Designing a minibinder against a STAS/SEC14 domain-containing protein from Kiloniella

Target sequence: MKTSGKHSDTSVPLTNNIGVNAPSSNTGEAEEKYSTPFLYSADNPPAPKPPRVECYLDRENHIRHMVYIGTLHHEQLVPEVVEIWKSIEHLERYNNLIDLRFHKGDVGWHTVKEIGNQWDIFFNGNAPRIRTAFISRDFTFNLLIKAMQALAPEHTFQVFKTKQQALDWLSKAPPEQ

Starting binder: SFRFLSDDAMVEVARKVRRRVAHHLSSPQLPRVEPVVIDFLDFAQSSSSATGASVDDLVDKLVDIVLDALEDED

A model of the two together, with the target as the first chain:
Amino acid sequence: MKTSGKHSDTSVPLTNNIGVNAPSSNTGEAEEKYSTPFLYSADNPPAPKPPRVECYLDRENHIRHMVYIGTLHHEQLVPEVVEIWKSIEHLERYNNLIDLRFHKGDVGWHTVKEIGNQWDIFFNGNAPRIRTAFISRDFTFNLLIKAMQALAPEHTFQVFKTKQQALDWLSKAPPEQ
Amino acid sequence: SFRFLSDDAMVEVARKVRRRVAHHLSSPQLPRVEPVVIDFLDFAQSSSSATGASVDDLVDKLVDIVLDALEDED
Repeated sequence: MKTSGKHSDTSVPLTNNIGVNAPSSNTGEAEEKYSTPFLYSADNPPAPKPPRVECYLDRENHIRHMVYIGTLHHEQLVPEVVEIWKSIEHLERYNNLIDLRFHKGDVGWHTVKEIGNQWDIFFNGNAPRIRTAFISRDFTFNLLIKAMQALAPEHTFQVFKTKQQALDWLSKAPPEQ
Repeated sequence: SFRFLSDDAMVEVARKVRRRVAHHLSSPQLPRVEPVVIDFLDFAQSSSSATGASVDDLVDKLVDIVLDALEDED
């Protein structure tokens, strides 16, 4: 049973005959900060340039979608992630989905660790425990995350081969209080 | 500073993990096990999330993790 407040206005988009590949909104609001659209797939991938992080909030399910795109390396990736955190009201209320399907750079231990360090700094040592799901089919990355989760239990990480598996896992434990 | 394991000890842990996994499961991913384990041990020790567990307990835990990851590949 959903308890989300529903604006019972007309939910029909005002401009529903935009050209192909136009993003769509499920809420009818004019801003681009809505619940997550179904954006990218193998059949509809993002343009690889410029290398970037894109973020979309699913406020209903408490999931922050972080899509890493193109040849994006540590030196750009880490600051972009932190800047995105600054733009999110109530960041602590969202679980984290990191979509690596369109990423060509390396996400190594030093990158994951540094983002974790920045997370602790951002919250002044009072960082909430949230779930982070990664979408990836890379064996080496999967092994690294399993090891991190088992040997450093302060993290709640898991790797999934599909977006739907990741969403299902994140929705089982929305961030609490 | 407070590293648990020297570089040589990290290599030896990774080798023990690979050998034990190879006795239970054959996989084309086995050659990738050692460098990944070494990478993780290096970061774990520098992160102050280090544990006081014995080397043998660490090997046992890593064997289970590697077997699980190899099973995911099927």

The starting design, a 74-residue minibinder, laid its second and third helices against a largely helical patch of the target. On helix 2, V36 touched target T140 and L143, F40 met A147 and L151, and F43 rested on W109 and K113. Helix 3 covered target F139, L143, K146 and A147, with binder D68 and D72 forming salt bridges to K146. All structures and binding effects here were computed with a model, not measured.

Each variant was compared with the baseline, the best design up to that point. Mutations always refer to the binder.

1. R32M/V36H/L58F. Loop residue R32 had paired with target D138, touched F139 and hydrogen-bonded to T140. V36 had touched T140 and L143, while L58 in helix 3 had no steady contact. The variant scored far below the baseline and had no reliable pose. Polar histidine may have suited the surface around L143 poorly, but the mutations could not be separated.

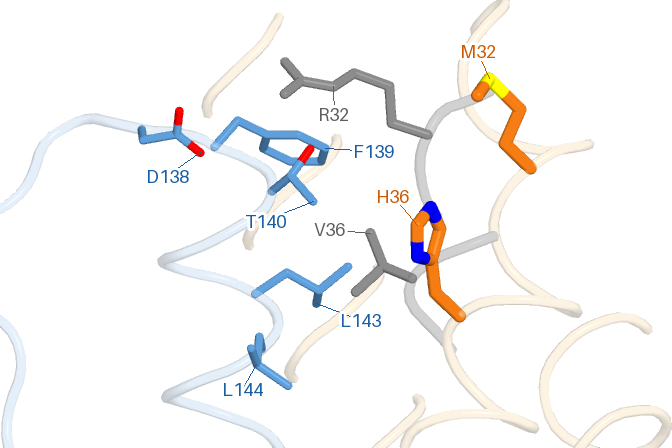
V36H and R32M near target D138, F139, T140 and L143, with old side chains gray, new ones orange and target residues blue. Only one of the repeated predictions is pictured each time, with dashes for its possible hydrogen bonds; a bond that most other predictions lack is treated as absent in the text.

2. D39F/L58I/E73V. D39 in helix 2 had rested on target W109 and E73 in helix 3 on F139; L58 lay off the interface. Predicted binding was greatly reduced. F39 reached both W109 and L144, and V73 kept F139, but binder D72 lost its hydrogen bond to target N142. These small changes did not explain so large a drop.

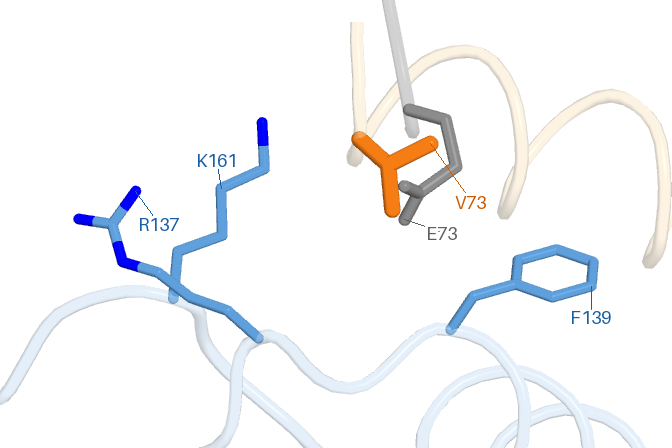
E73V beside target R137, F139 and K161.

3. F40L/S46T/A69V. F40 had covered target A147 and L151, S46 had grazed K113, and A69 had sat against F139, L143 and K146. The variant underperformed badly in silico. L40 traded L151 for L144, T46 made no steady contact, and V69 added N142, while binder D72 lost its bond to that residue. Branched valine may have crowded a space that suited alanine.

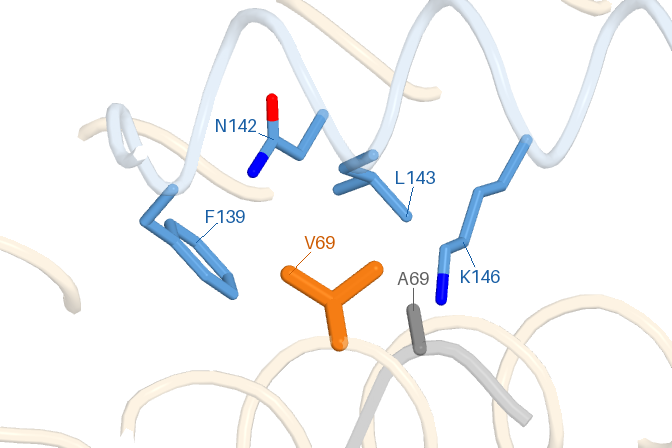
A69V among target F139, N142, L143 and K146.

4. R32S/V36T/D39R. The old residues had contacted target D138, F139 and T140 (R32), T140 and L143 (V36), and W109 (D39). By the model, this variant was less likely to bind. S32 and R39 made no steady contacts, and T36 kept only L143. Binder P31 and V33 replaced Q29 against target F139. Thinner packing along helix 2 may have contributed.

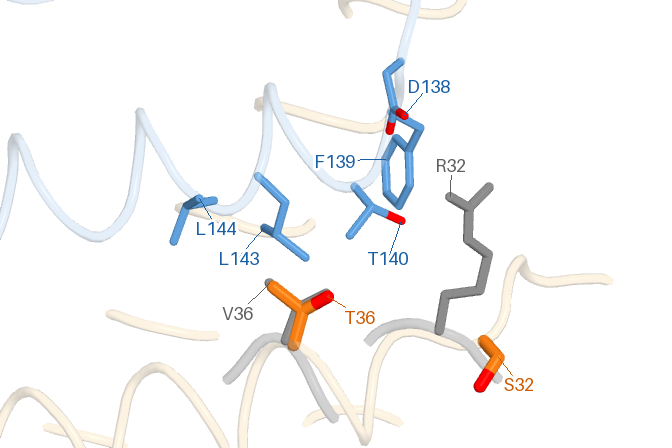
V36T and R32S near target D138, F139, T140 and L143.

5. F40R/S46A/L58V. F40 had lain on target A147 and L151, whereas S46 had only brushed K113 and L58 had no lasting contact. The combination was predicted to be strongly deleterious, and the model could not place the binder confidently. A charge on this hydrophobic patch was a plausible cause.

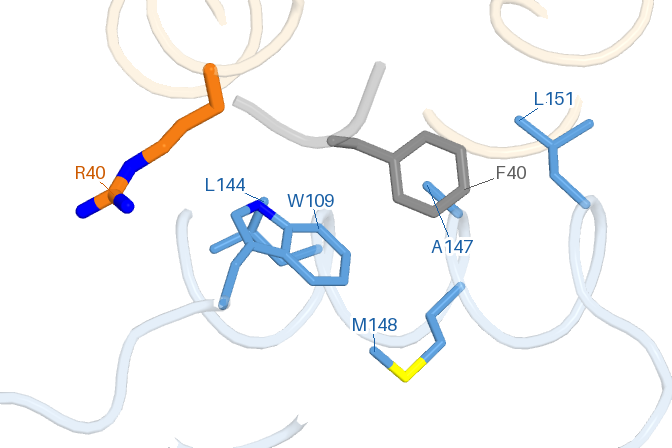
F40R, with the variant laid onto the earlier design's pose, near target W109, A147 and L151.

6. V66A/A69F/E73D. In helix 3, V66 had touched target L143, A69 had met F139, L143 and K146, and E73 had touched F139. The variant scored far below the baseline, without a dependable pose. As with valine, extra bulk at position 69 may have been hard to fit, and A66 may have left L143 less covered.

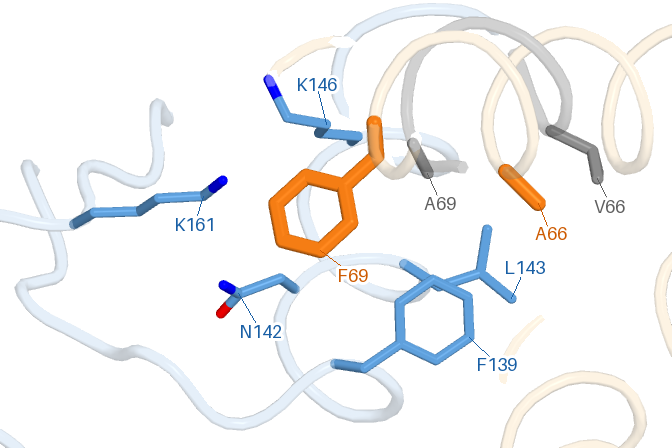
A69F and V66A near target F139, N142, L143 and K146.

7. S49Y/L58A/K61E. Loop residue S49 had grazed target L151 and helix 3 residue K61 had grazed A150; L58 had no steady partner. Predicted binding was reduced. Y49 lay against L151 and A152, while E61 still only brushed A150. The added contact did not explain the decline, though shrinking L58 might have loosened the binder's own packing.

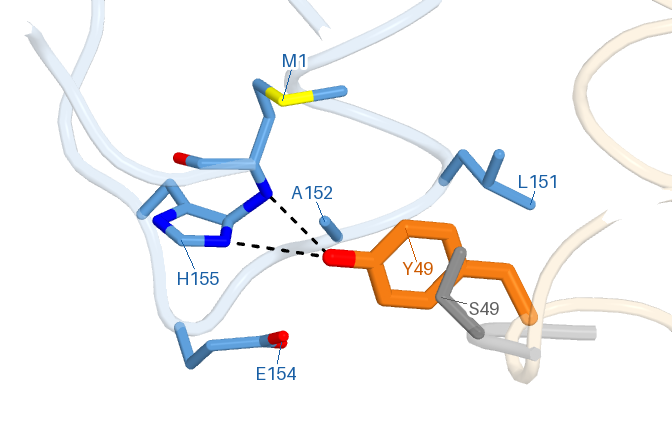
S49Y beside target L151, A152, E154 and H155.

8. V36L/F40L/I65V. V36 had contacted target T140 and L143, F40 had covered A147 and L151, and I65 in helix 3 had met K146 and A147. The set was predicted to be roughly neutral, so the baseline stayed. L36 added F139, L40 shifted from L151 to L144, and V65 kept both partners. Retaining hydrophobic character probably made these swaps tolerable. The bond from binder D72 to target N142 vanished here too, so its loss alone was unlikely to explain the earlier drops.

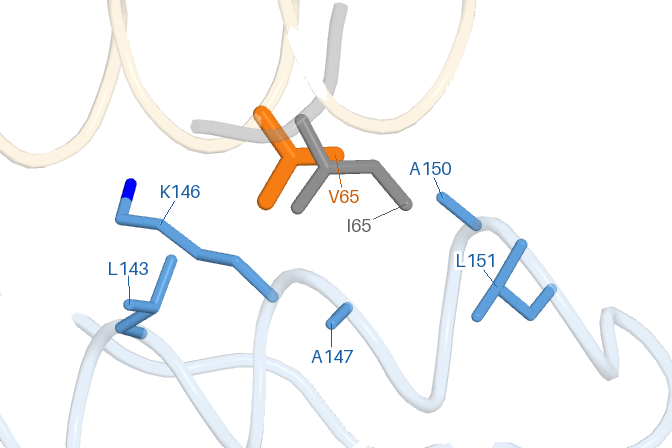
I65V near target L143, K146, A147 and A150.

9. V36P/F43R/K61A. V36 had rested on target T140 and L143, F43 on W109 and K113, and K61 lightly on A150. The model judged the variant much less likely to bind and found no convincing pose. Proline could have disrupted helix 2, and arginine could have been repelled by K113.

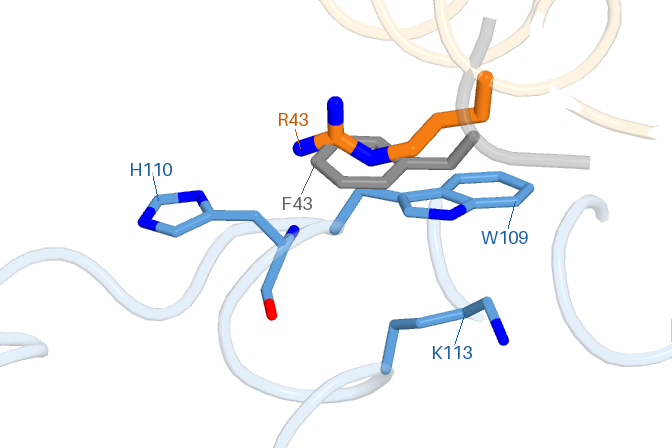
F43R near target W109, H110 and K113.

10. F40T/L62M/E73M. F40 had touched target A147 and L151 and E73 had touched F139, while L62 in helix 3 had no steady contact. This variant underperformed in silico. T40 and M73 kept the same partners, and M62 reached A147, but binder D68 and D72 each lost a contact. Small, polar threonine probably covered the hydrophobic patch less well.

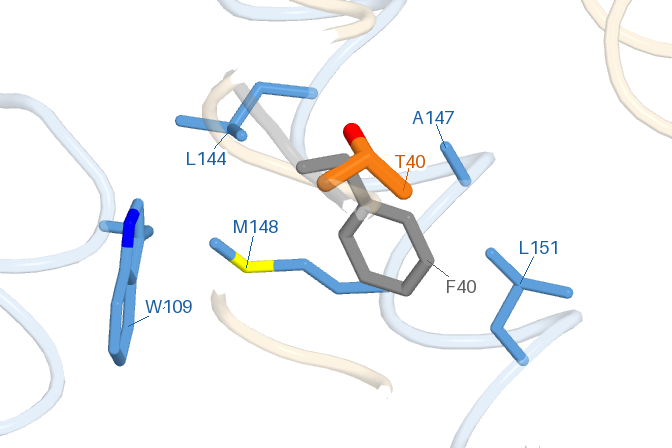
F40T near target W109, L144, A147 and L151.

11. F43S/S47E/E73D. F43 had lain on target W109 and K113, S47 in helix 2 had no steady partner, and E73 had met F139. Predicted binding was improved, and all three mutations entered the baseline. S43 and E47 both touched W109, and D73 kept F139. A smaller residue at 43 may have made room for an acid near positively charged K113, although no mutation was tested alone.

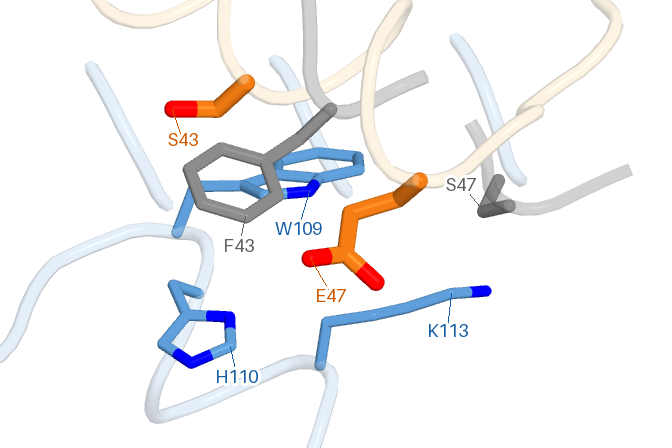
F43S and S47E beside target W109, H110 and K113.

12. Q29K/R32S/S49K. Among these loop residues, Q29 had touched target F139, R32 had touched F139 and hydrogen-bonded to T140, and S49 now grazed W109. The variant scored far above the baseline and replaced it. K29 lost steady contact and S32 only brushed F139 and T140, but K49 lay on L151 and hydrogen-bonded to its backbone. The pose shifted, bringing binder P31 onto target F139, V33 onto L143, and V36 from T140 to L144. This reseating may explain the gain. R32S had also appeared in the weaker variant 4, so it was no guarantee of improvement.

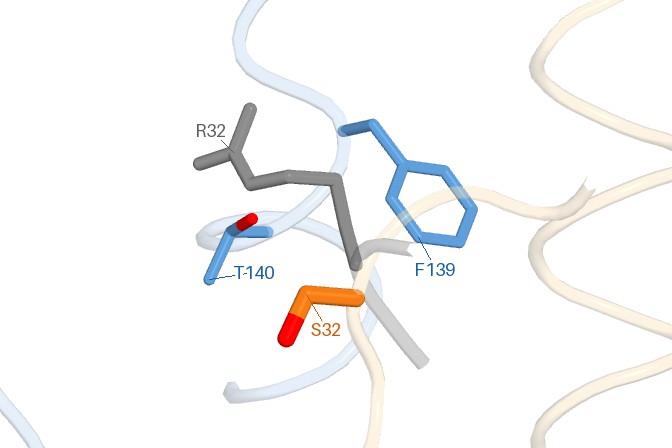
R32S beside target F139 and T140.

13. S32I/I65L/L70M. S32 had lightly touched target F139 and T140; in helix 3, I65 had met K146 and A147, and L70 had met F139. Predicted binding fell sharply, and no trustworthy pose emerged. Isoleucine may have crowded the reseated loop, or the helix 3 swaps may have spoiled a close fit.

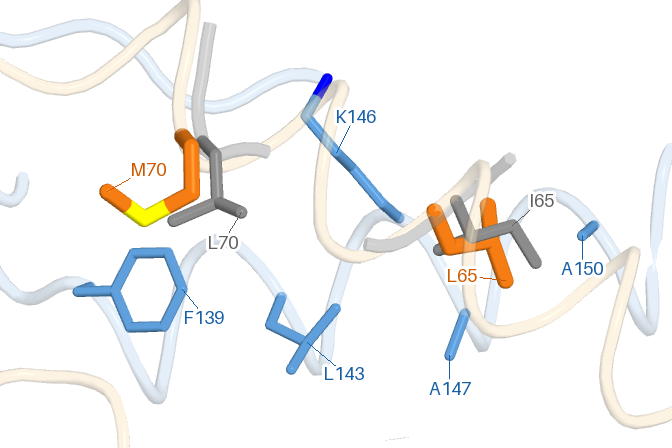
I65L and L70M near target F139, L143, K146 and A147.

14. D39N/D42R/E71D. D39 had rested on target W109, while D42 in helix 2 and E71 in helix 3 had no steady contacts. Predicted binding was essentially unchanged, and the mutations were not kept. N39 stayed on W109, which gained a hydrogen bond from binder S43, while binder A44 left target L151. R42 and D71 remained off the interface. The similar shapes of asparagine and aspartate probably limited the effect.

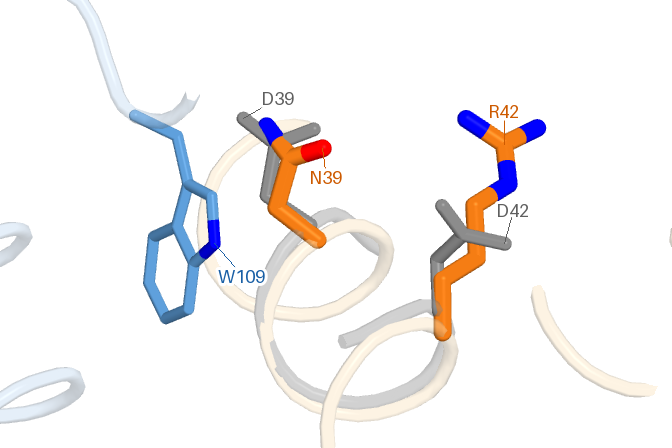
D39N and D42R with target W109.

15. P31A/V33I/V36L. In the loop, P31 had touched target F139 and V33 had touched L143; V36 had covered L143 and L144. The variant was predicted to be strongly deleterious. A31 lost contact and I33 barely reached L143, though L36 kept both partners. The pose moved, breaking the salt bridge from binder E47 to target K113 and the bond from K49 to the L151 backbone. Since V36L had been tolerated in variant 8, the loop mutations were the likelier cause, though the baseline had since changed.

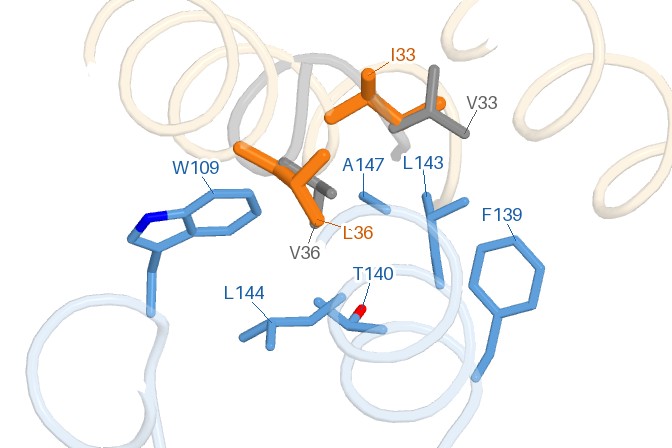
V36L and V33I near target F139, T140, L143 and L144.

The best design was variant 12, carrying Q29K/R32S/F43S/S47E/S49K/E73D. It scored far above the start and had a confidently predicted interface.

Final binder: SFRFLSDDAMVEVARKVRRRVAHHLSSPKLPSVEPVVIDFLDSAQSESKATGASVDDLVDKLVDIVLDALEDDD

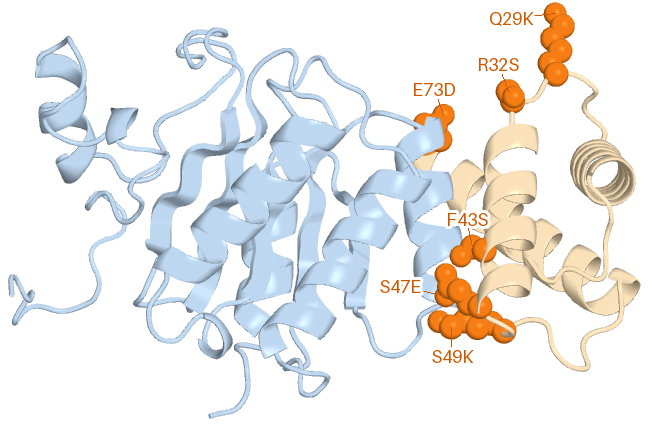
The final complex, with the target pale blue, the binder pale orange and side chains that differ from the start shown as orange spheres.

Because mutations came in groups, the preferences at single positions remained inferences. The predictions favored hydrophobic cover for target F139, L143, L144, A147 and L151, supplied by binder P31, V33, V36, F40, I65, V66 and L70, with a small alanine at 69. Around that core they favored acids facing the target's lysines, binder D68 and D72 at K146 and E47 at K113, along with serines at 32 and 43 and a lysine at 49 reaching the target's L151 backbone. They disfavored variants with polar residues or proline at 36, polar or charged residues at 40, arginine at 43, bulk at 69, or changes to P31 and V33 in the reseated loop.